The site on this target, a succinate dehydrogenase sequence from Alphaproteobacteria, is a mostly helical surface where leucine, isoleucine and proline lie among small and polar residues. A binder must cover the greasy patches without crowding the helices or leaving buried polar groups unpaired. Here the binder is a nanobody, and every structure and outcome is a model's prediction rather than an experimental observation.

Target sequence: MPVSRTKSLLAIATLALSGCVAGESMMQETTRSLARTAVNGAANHYLPGVNVSPYTDCVINNAQTGELMQLAQYASAGANGATQAWPVVRTIASRPEATQCLIQSLSATDLLKVGGASL

Starting nanobody: QVQLQESGGGLVQAGGSLRLSCAASGRTSSIIPMGWFRQAPGKEREFVAAIRWSDGSTNYADSVKGRFTISRDNAKNTVYLQMNSLKPEDTAVYYCAALAKSGPTRGEGYWGQGTQVTVSS

This is the structural model for those sequences.
Amino acid sequence: MPVSRTKSLLAIATLALSGCVAGESMMQETTRSLARTAVNGAANHYLPGVNVSPYTDCVINNAQTGELMQLAQYASAGANGATQAWPVVRTIASRPEATQCLIQSLSATDLLKVGGASL
Amino acid sequence: QVQLQESGGGLVQAGGSLRLSCAASGRTSSIIPMGWFRQAPGKEREFVAAIRWSDGSTNYADSVKGRFTISRDNAKNTVYLQMNSLKPEDTAVYYCAALAKSGPTRGEGYWGQGTQVTVSS
């Protein structure tokens, strides 16, 4: 009677548990990654020449869960996605915590470009 | 609100120097950075230099590094652009710009009227 099949069943169970934990982490990372893509797209479109990475970090780190989900939905729409994402991005960026983040993280150049003097 | 007034533009020979001034008035306590942009005929407005009000840190466009220096006078709410080793390609209208905090929802950008700099060969 093959005893090796019993060891294989234990190995499968172990992989299944690891897969569930990895699945949750990938779901959270996928949502944040898509939201980040949407914010980068919107910022590149509406704030050309700005270093978008620190801008995007400030927006994502101050977004509500529902806003991250909204932004993730826009990530695949190209230029249409940027237009749809921009009002959500502006709402988040206008929050005191996000504004403070931007002031601390952006260069004087990028702050001039981001503010009402955006070109 | 903030008002910006440039001065110091003019005609200068290549290799020469000019100093531009931008005086800010109004609600100047809310200013975060100030800086300079320029626009040559037929070209897009481009960044030149900026200074952060809080700590005096500066940024420059690559085309002006080593030749232009931005500085500030806190007592006069004024920034300066010292332009040395001027080239014909520096010919442009120079605009002063500022970002001021306006409540939690917006920053407000302000521009001066511009001052012409012409560099002849």

Residues are numbered sequentially along each chain, without an antibody numbering scheme. At the outset, the binder's Pro33 rests on target Ala108, Leu111 and Leu112, with binder Phe37, Phe47, Ala50 and Leu99 packing around the same stretch. Binder Arg52 and Asn59 hydrogen-bond to the target backbone. Each step makes one or two swaps in the binder and is compared with the current lead, initially this design.

## Step 1: G107L

G107L, in CDR3, is predicted to be strongly beneficial. Glycine makes no stable contact here, whereas leucine packs against target Thr99, Ile103 and Leu119. The likely gain comes from covering nonpolar surface that glycine, lacking a side chain, cannot reach. This variant becomes the current lead.

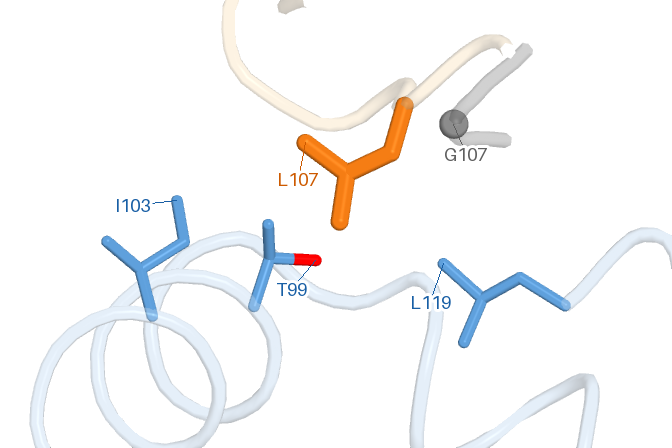
G107L beside target Thr99, Ile103 and Leu119, with the old side chain in gray, the new in orange and target residues in blue. The close-ups each come from a single predicted structure, whose polar contacts are dashed; only those that persist from model to model count as bonds in the text.

## Step 2: G35L and L107Q

Together, G35L and L107Q underperform badly in silico. No reliable complex emerges, so new contacts cannot be read. Binder Gly35, in CDR1, only grazes target Leu112 and may lack room for leucine, while glutamine would bring a polar amide to the patch Leu107 covers. Either could be responsible, and both are dropped.

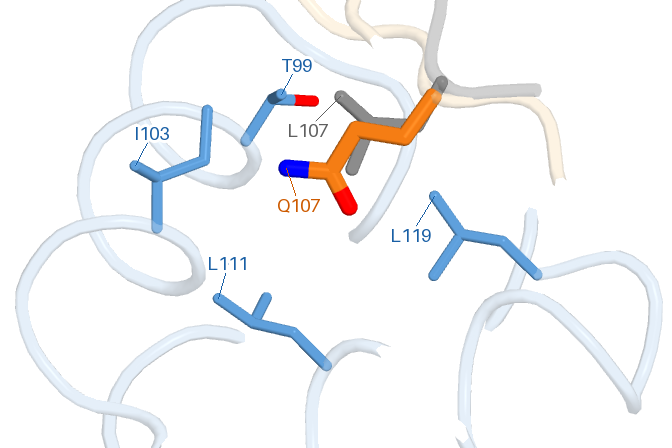
L107Q, overlaid on the earlier design's pose, with target Thr99, Ile103, Leu111 and Leu119.

## Step 3: P33T and L107N

Pairing P33T with L107N is expected to hurt greatly, and the binding mode becomes uncertain. The CDR1 proline sits on target Ala108, Leu111 and Leu112, and Leu107 covers target Ile103. Both nonpolar contacts are handed to more polar residues, a plausible cause, though their shares cannot be separated. The current lead stands.

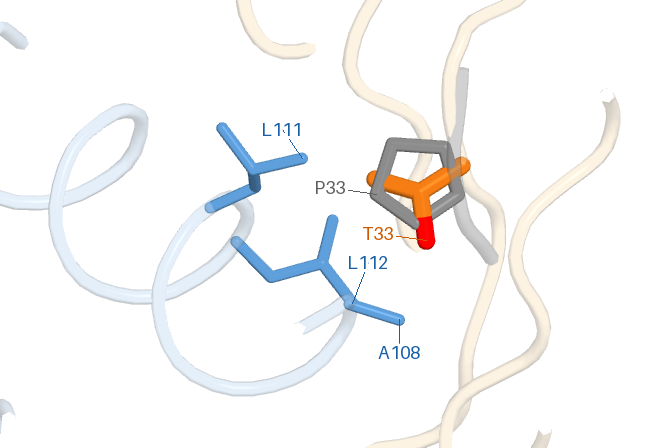
P33T with target Ala108, Leu111 and Leu112.

## Step 4: T105S and G109L

The CDR3 swaps T105S and G109L outperform the current lead in silico. Binder Thr105 packs against target Pro96; serine keeps that contact, adds Arg95 and hydrogen-bonds to the backbone of Ser94. Binder Leu109 lies against target Gly115, which the former glycine hardly reaches. A helical glycine leaves an open surface that a larger side chain can cover. Either swap may supply the gain, and both carry forward.

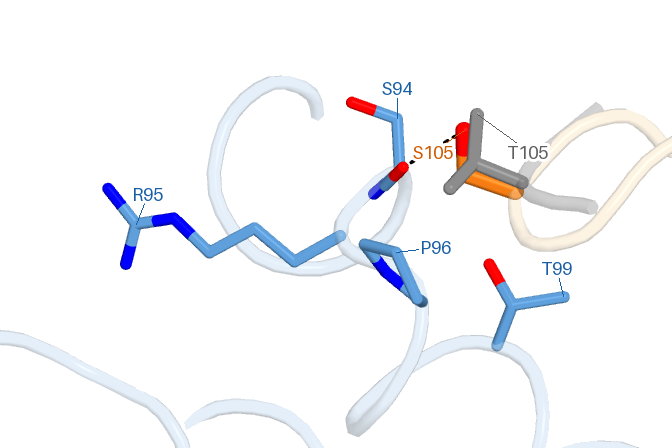
T105S with target Ser94, Arg95, Pro96 and Thr99.

## Step 5: I32V and L99W

I32V with L99W is predicted to be severely deleterious. In the current lead, CDR1 Ile32 touches target Ile103 and CDR3 Leu99 touches target Leu111; the variant cannot be placed with confidence. Valine may fall short, or tryptophan may be too bulky. Neither is kept.

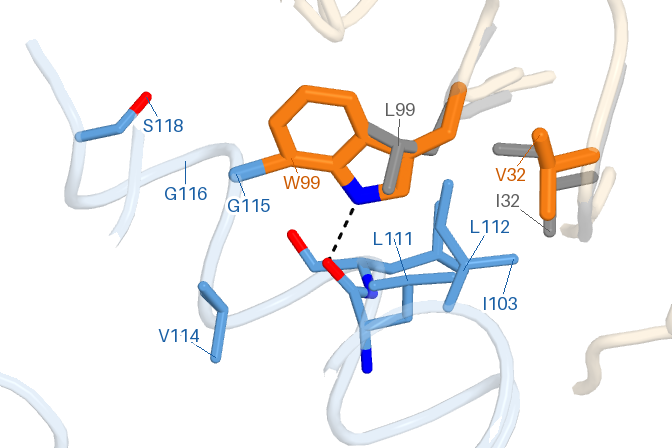
L99W and I32V with target residues including Ile103, Leu111 and Leu112.

## Step 6: A50G and L109Y

A50G and L109Y together fall far behind in silico, leaving no trustworthy pose. Glycine removes the CDR2 methyl group that meets target Ala108, and tyrosine puts a large ring where leucine meets target Gly115. Lost packing and crowding are both possible explanations. The pair is discarded.

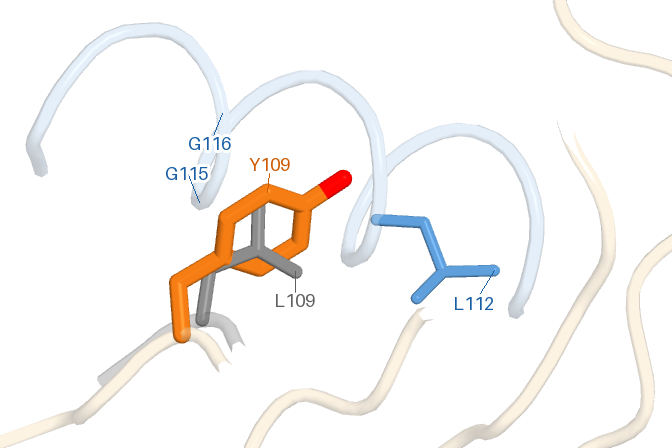
L109Y with target Leu112, Gly115 and Gly116.

## Step 7: L109R

On its own, L109R is predicted to be neutral. Arginine preserves the packing on target Gly115, presumably through its aliphatic stem, and adds a hydrogen bond to the backbone of target Leu112. The cost of stripping water from a charged group may offset that bond. Leucine stays.

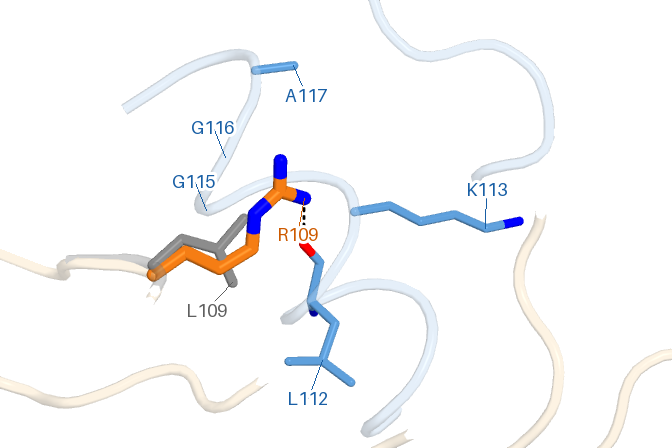
L109R with target Leu112, Lys113, Gly115, Gly116 and Ala117.

## Step 8: G35S and P104T

G35S plus P104T is expected to hurt. Binder Ser35 packs more fully on target Leu112 than glycine does, but CDR3 Thr104 largely loses the proline's contact with target Pro96. Elsewhere, binder Leu99 and Ser105 gain contacts, while binder Pro33, Phe47 and Ala50 lose target Leu111, Lys113 and Ala108, respectively. The binder seems to shift into a poorer fit, and neither swap is retained.

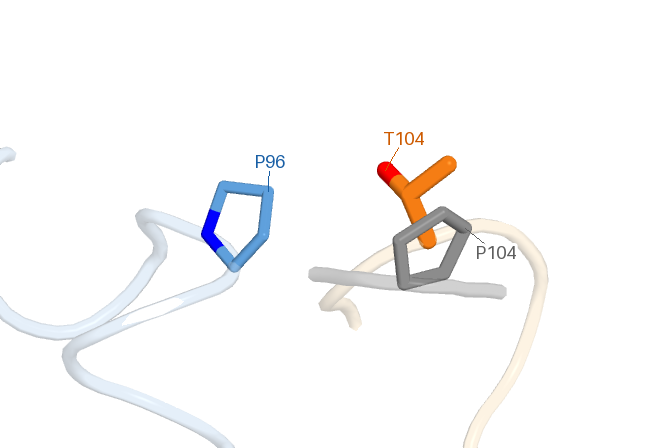
P104T beside target Pro96.

## Step 9: M34D and L99G

Combining M34D with L99G is predicted to be highly deleterious, with no dependable pose. Glycine deletes the side chain that meets target Leu111. Binder Met34 scarcely touches target Leu112, but this position usually points into the nanobody core, where aspartate could disturb the fold. The current lead is unchanged.

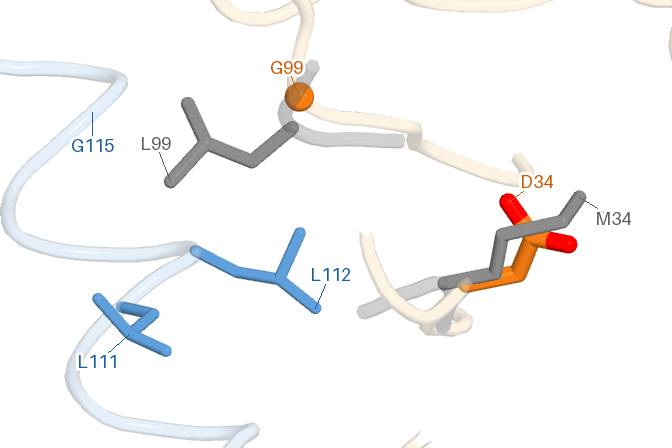
L99G and M34D, overlaid on the earlier design's pose, with target Leu111, Leu112 and Gly115.

## Step 10: A97G

A97G, at the base of CDR3, underperforms in silico. Alanine and glycine both just brush target Leu112, so the contacts do not explain the loss. Glycine might loosen the foot of the loop. Alanine remains.

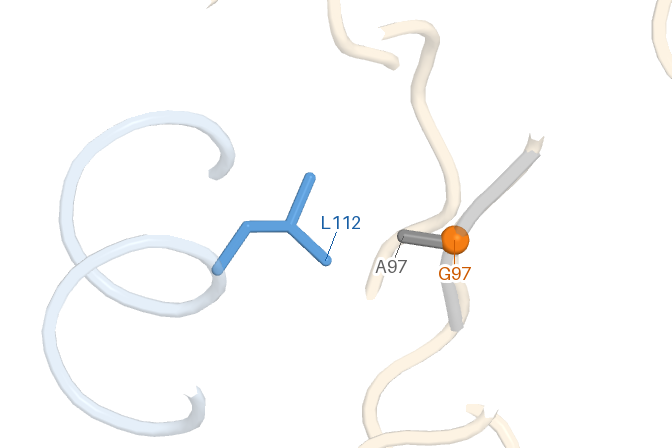
A97G beside target Leu112.

## Step 11: P33I and R52K

P33I with R52K is expected to hurt substantially, and the complex is no longer confidently modelled. Arg52, in CDR2, hydrogen-bonds to the backbones of target Ile103 and Leu106. Lysine keeps the charge but lacks the broad guanidinium group suited to bridging them. Isoleucine, though nonpolar, may not reproduce the proline's fit on target Ala108, Leu111 and Leu112. Neither swap is isolated, and both are set aside.

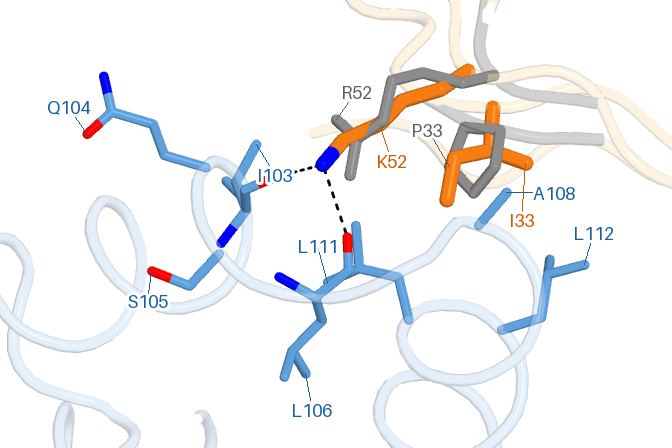
R52K and P33I with target residues including Ile103, Leu106, Ala108, Leu111 and Leu112.

## Step 12: L99F

L99F alone is predicted to be strongly deleterious. Leucine's packing against target Leu111 gives way to an unresolved binding mode. Since phenylalanine is also hydrophobic, size and shape probably matter here, which is consistent with the earlier tryptophan and glycine variants. Leu99 stays.

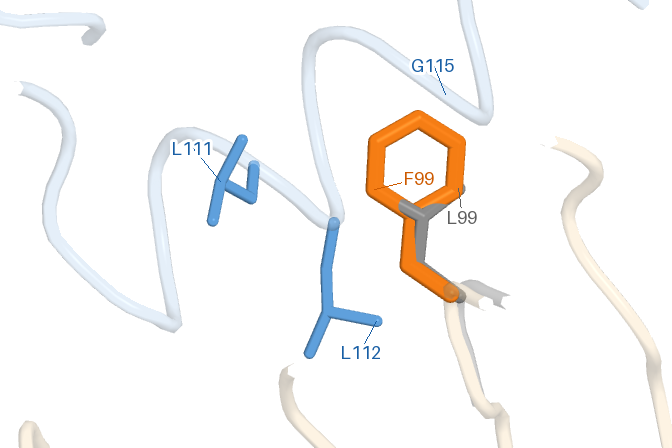
L99F with target Leu111, Leu112 and Gly115.

## Step 13: A50V and L109G

A50V and L109G underperform the current lead in silico. Valine extends the contact with target Ala108 to Thr109 and Leu112, while binder Gly109 only skims target Gly115 and Leu119. Binder Arg52, Ala97 and Ser105 gain contacts, but Pro33 loses target Leu111, and Asn59 loses its hydrogen bonds to the backbones of target Ala108 and Thr109. Valine may wedge that region apart, though removing leucine could also account for the decline. Both are dropped.

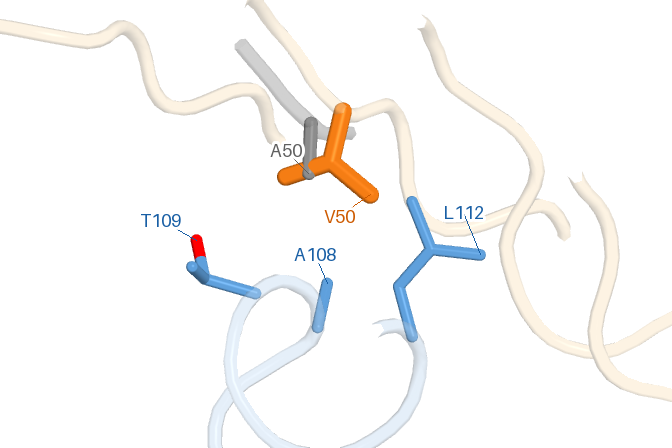
A50V with target Ala108, Thr109 and Leu112.

## Step 14: K101L and S102L

K101L and S102L, neighbours in CDR3, are predicted to be beneficial. Leu101 gives up the lysine's hydrogen bond to target Gln100 but still packs on Ile103, for which it is plausibly a better partner. Binder position 102 has no persistent target contact before or after, although an indirect effect remains possible. Both swaps enter the current lead.

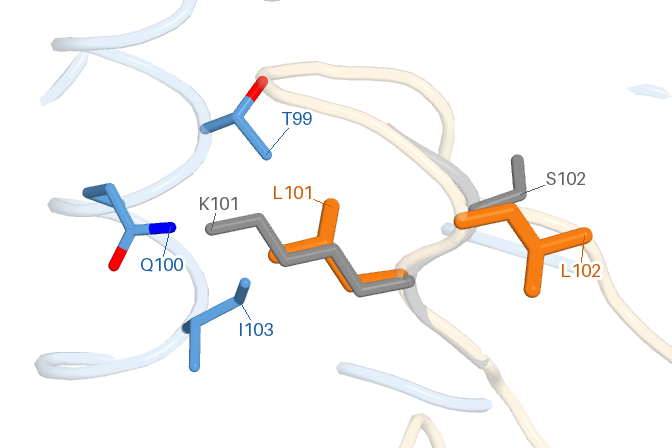
K101L and S102L with target Thr99, Gln100 and Ile103.

## Step 15: L101V

L101V is expected to hurt. Valine is one carbon shorter than leucine and makes only glancing contact with target Ile103. Lysine and leucine both reach that residue, so length appears to matter alongside nonpolar character. Leucine is retained.

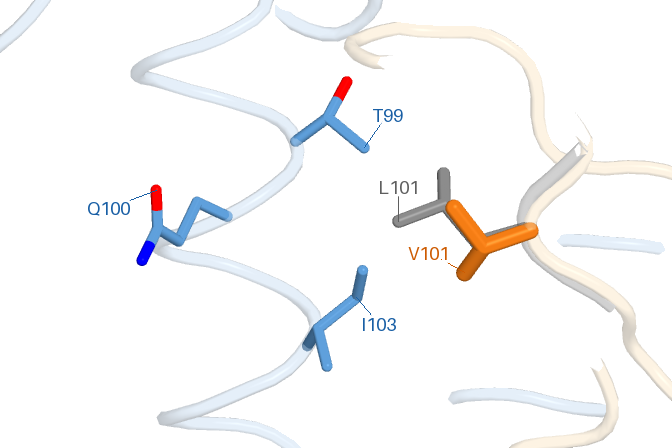
L101V with target Thr99, Gln100 and Ile103.

## Step 16: A100L

A100L, also in CDR3, performs about as well as the current lead in silico. Neither side chain stays in contact with the target, so the added hydrophobic bulk apparently has no target surface to cover. Alanine stays.

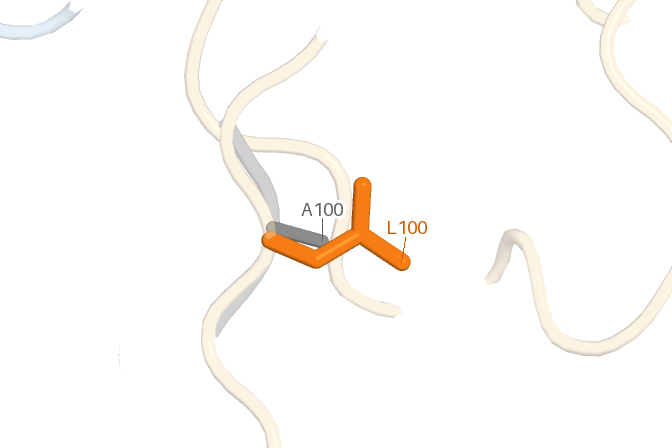
A100L, with no target residue near enough to be drawn.

## The resulting design

The best design is the one from step 14, carrying K101L, S102L, T105S, G107L and G109L. It far outperforms the start in silico, and its interface is modelled with confidence.

Final nanobody: QVQLQESGGGLVQAGGSLRLSCAASGRTSSIIPMGWFRQAPGKEREFVAAIRWSDGSTNYADSVKGRFTISRDNAKNTVYLQMNSLKPEDTAVYYCAALALLGPSRLELYWGQGTQVTVSS

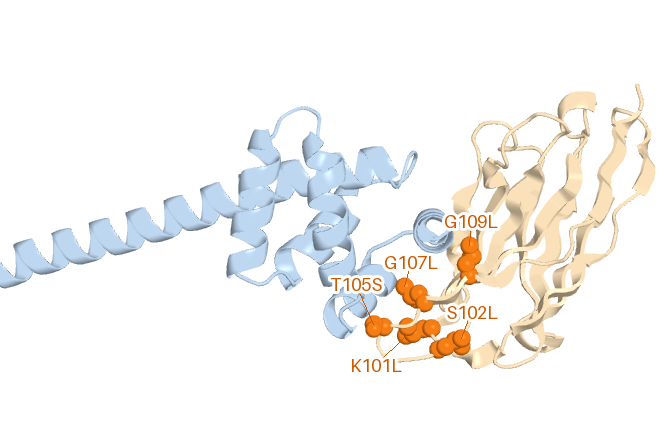
The whole final complex, with the target in pale blue, the binder in pale orange and side chains that differ from the start as orange spheres.

The predictions favor nonpolar side chains that fit this surface closely. Target Thr99 and Ile103 want leucine at binder position 107, the clearest single gain, and Ile103 is better served by leucine than valine at 101. Target Leu111 wants leucine at 99. Around target Ala108 to Lys113, the favored design keeps binder Pro33 and Ala50, with the untested framework residues Phe37 and Phe47 alongside. Over target Gly115, position 109 accepts leucine or arginine, while binder Pro104 and Ser105 cover Pro96.

The polar anchors in the model mainly engage target backbone: binder Arg52 at Ile103 and Leu106, Asn59 at Ala108 and Thr109, and Ser105 at Ser94.

The predictions argue against phenylalanine at binder position 99, glycine at 97 and shortening the side chain at 101. Polar residues at 107 and replacements for Pro33 or Arg52 are also suspect, although they appear only in paired swaps. Extra contacts alone are no assurance of a gain, and the favored ones leave the existing packing and backbone hydrogen bonds in place.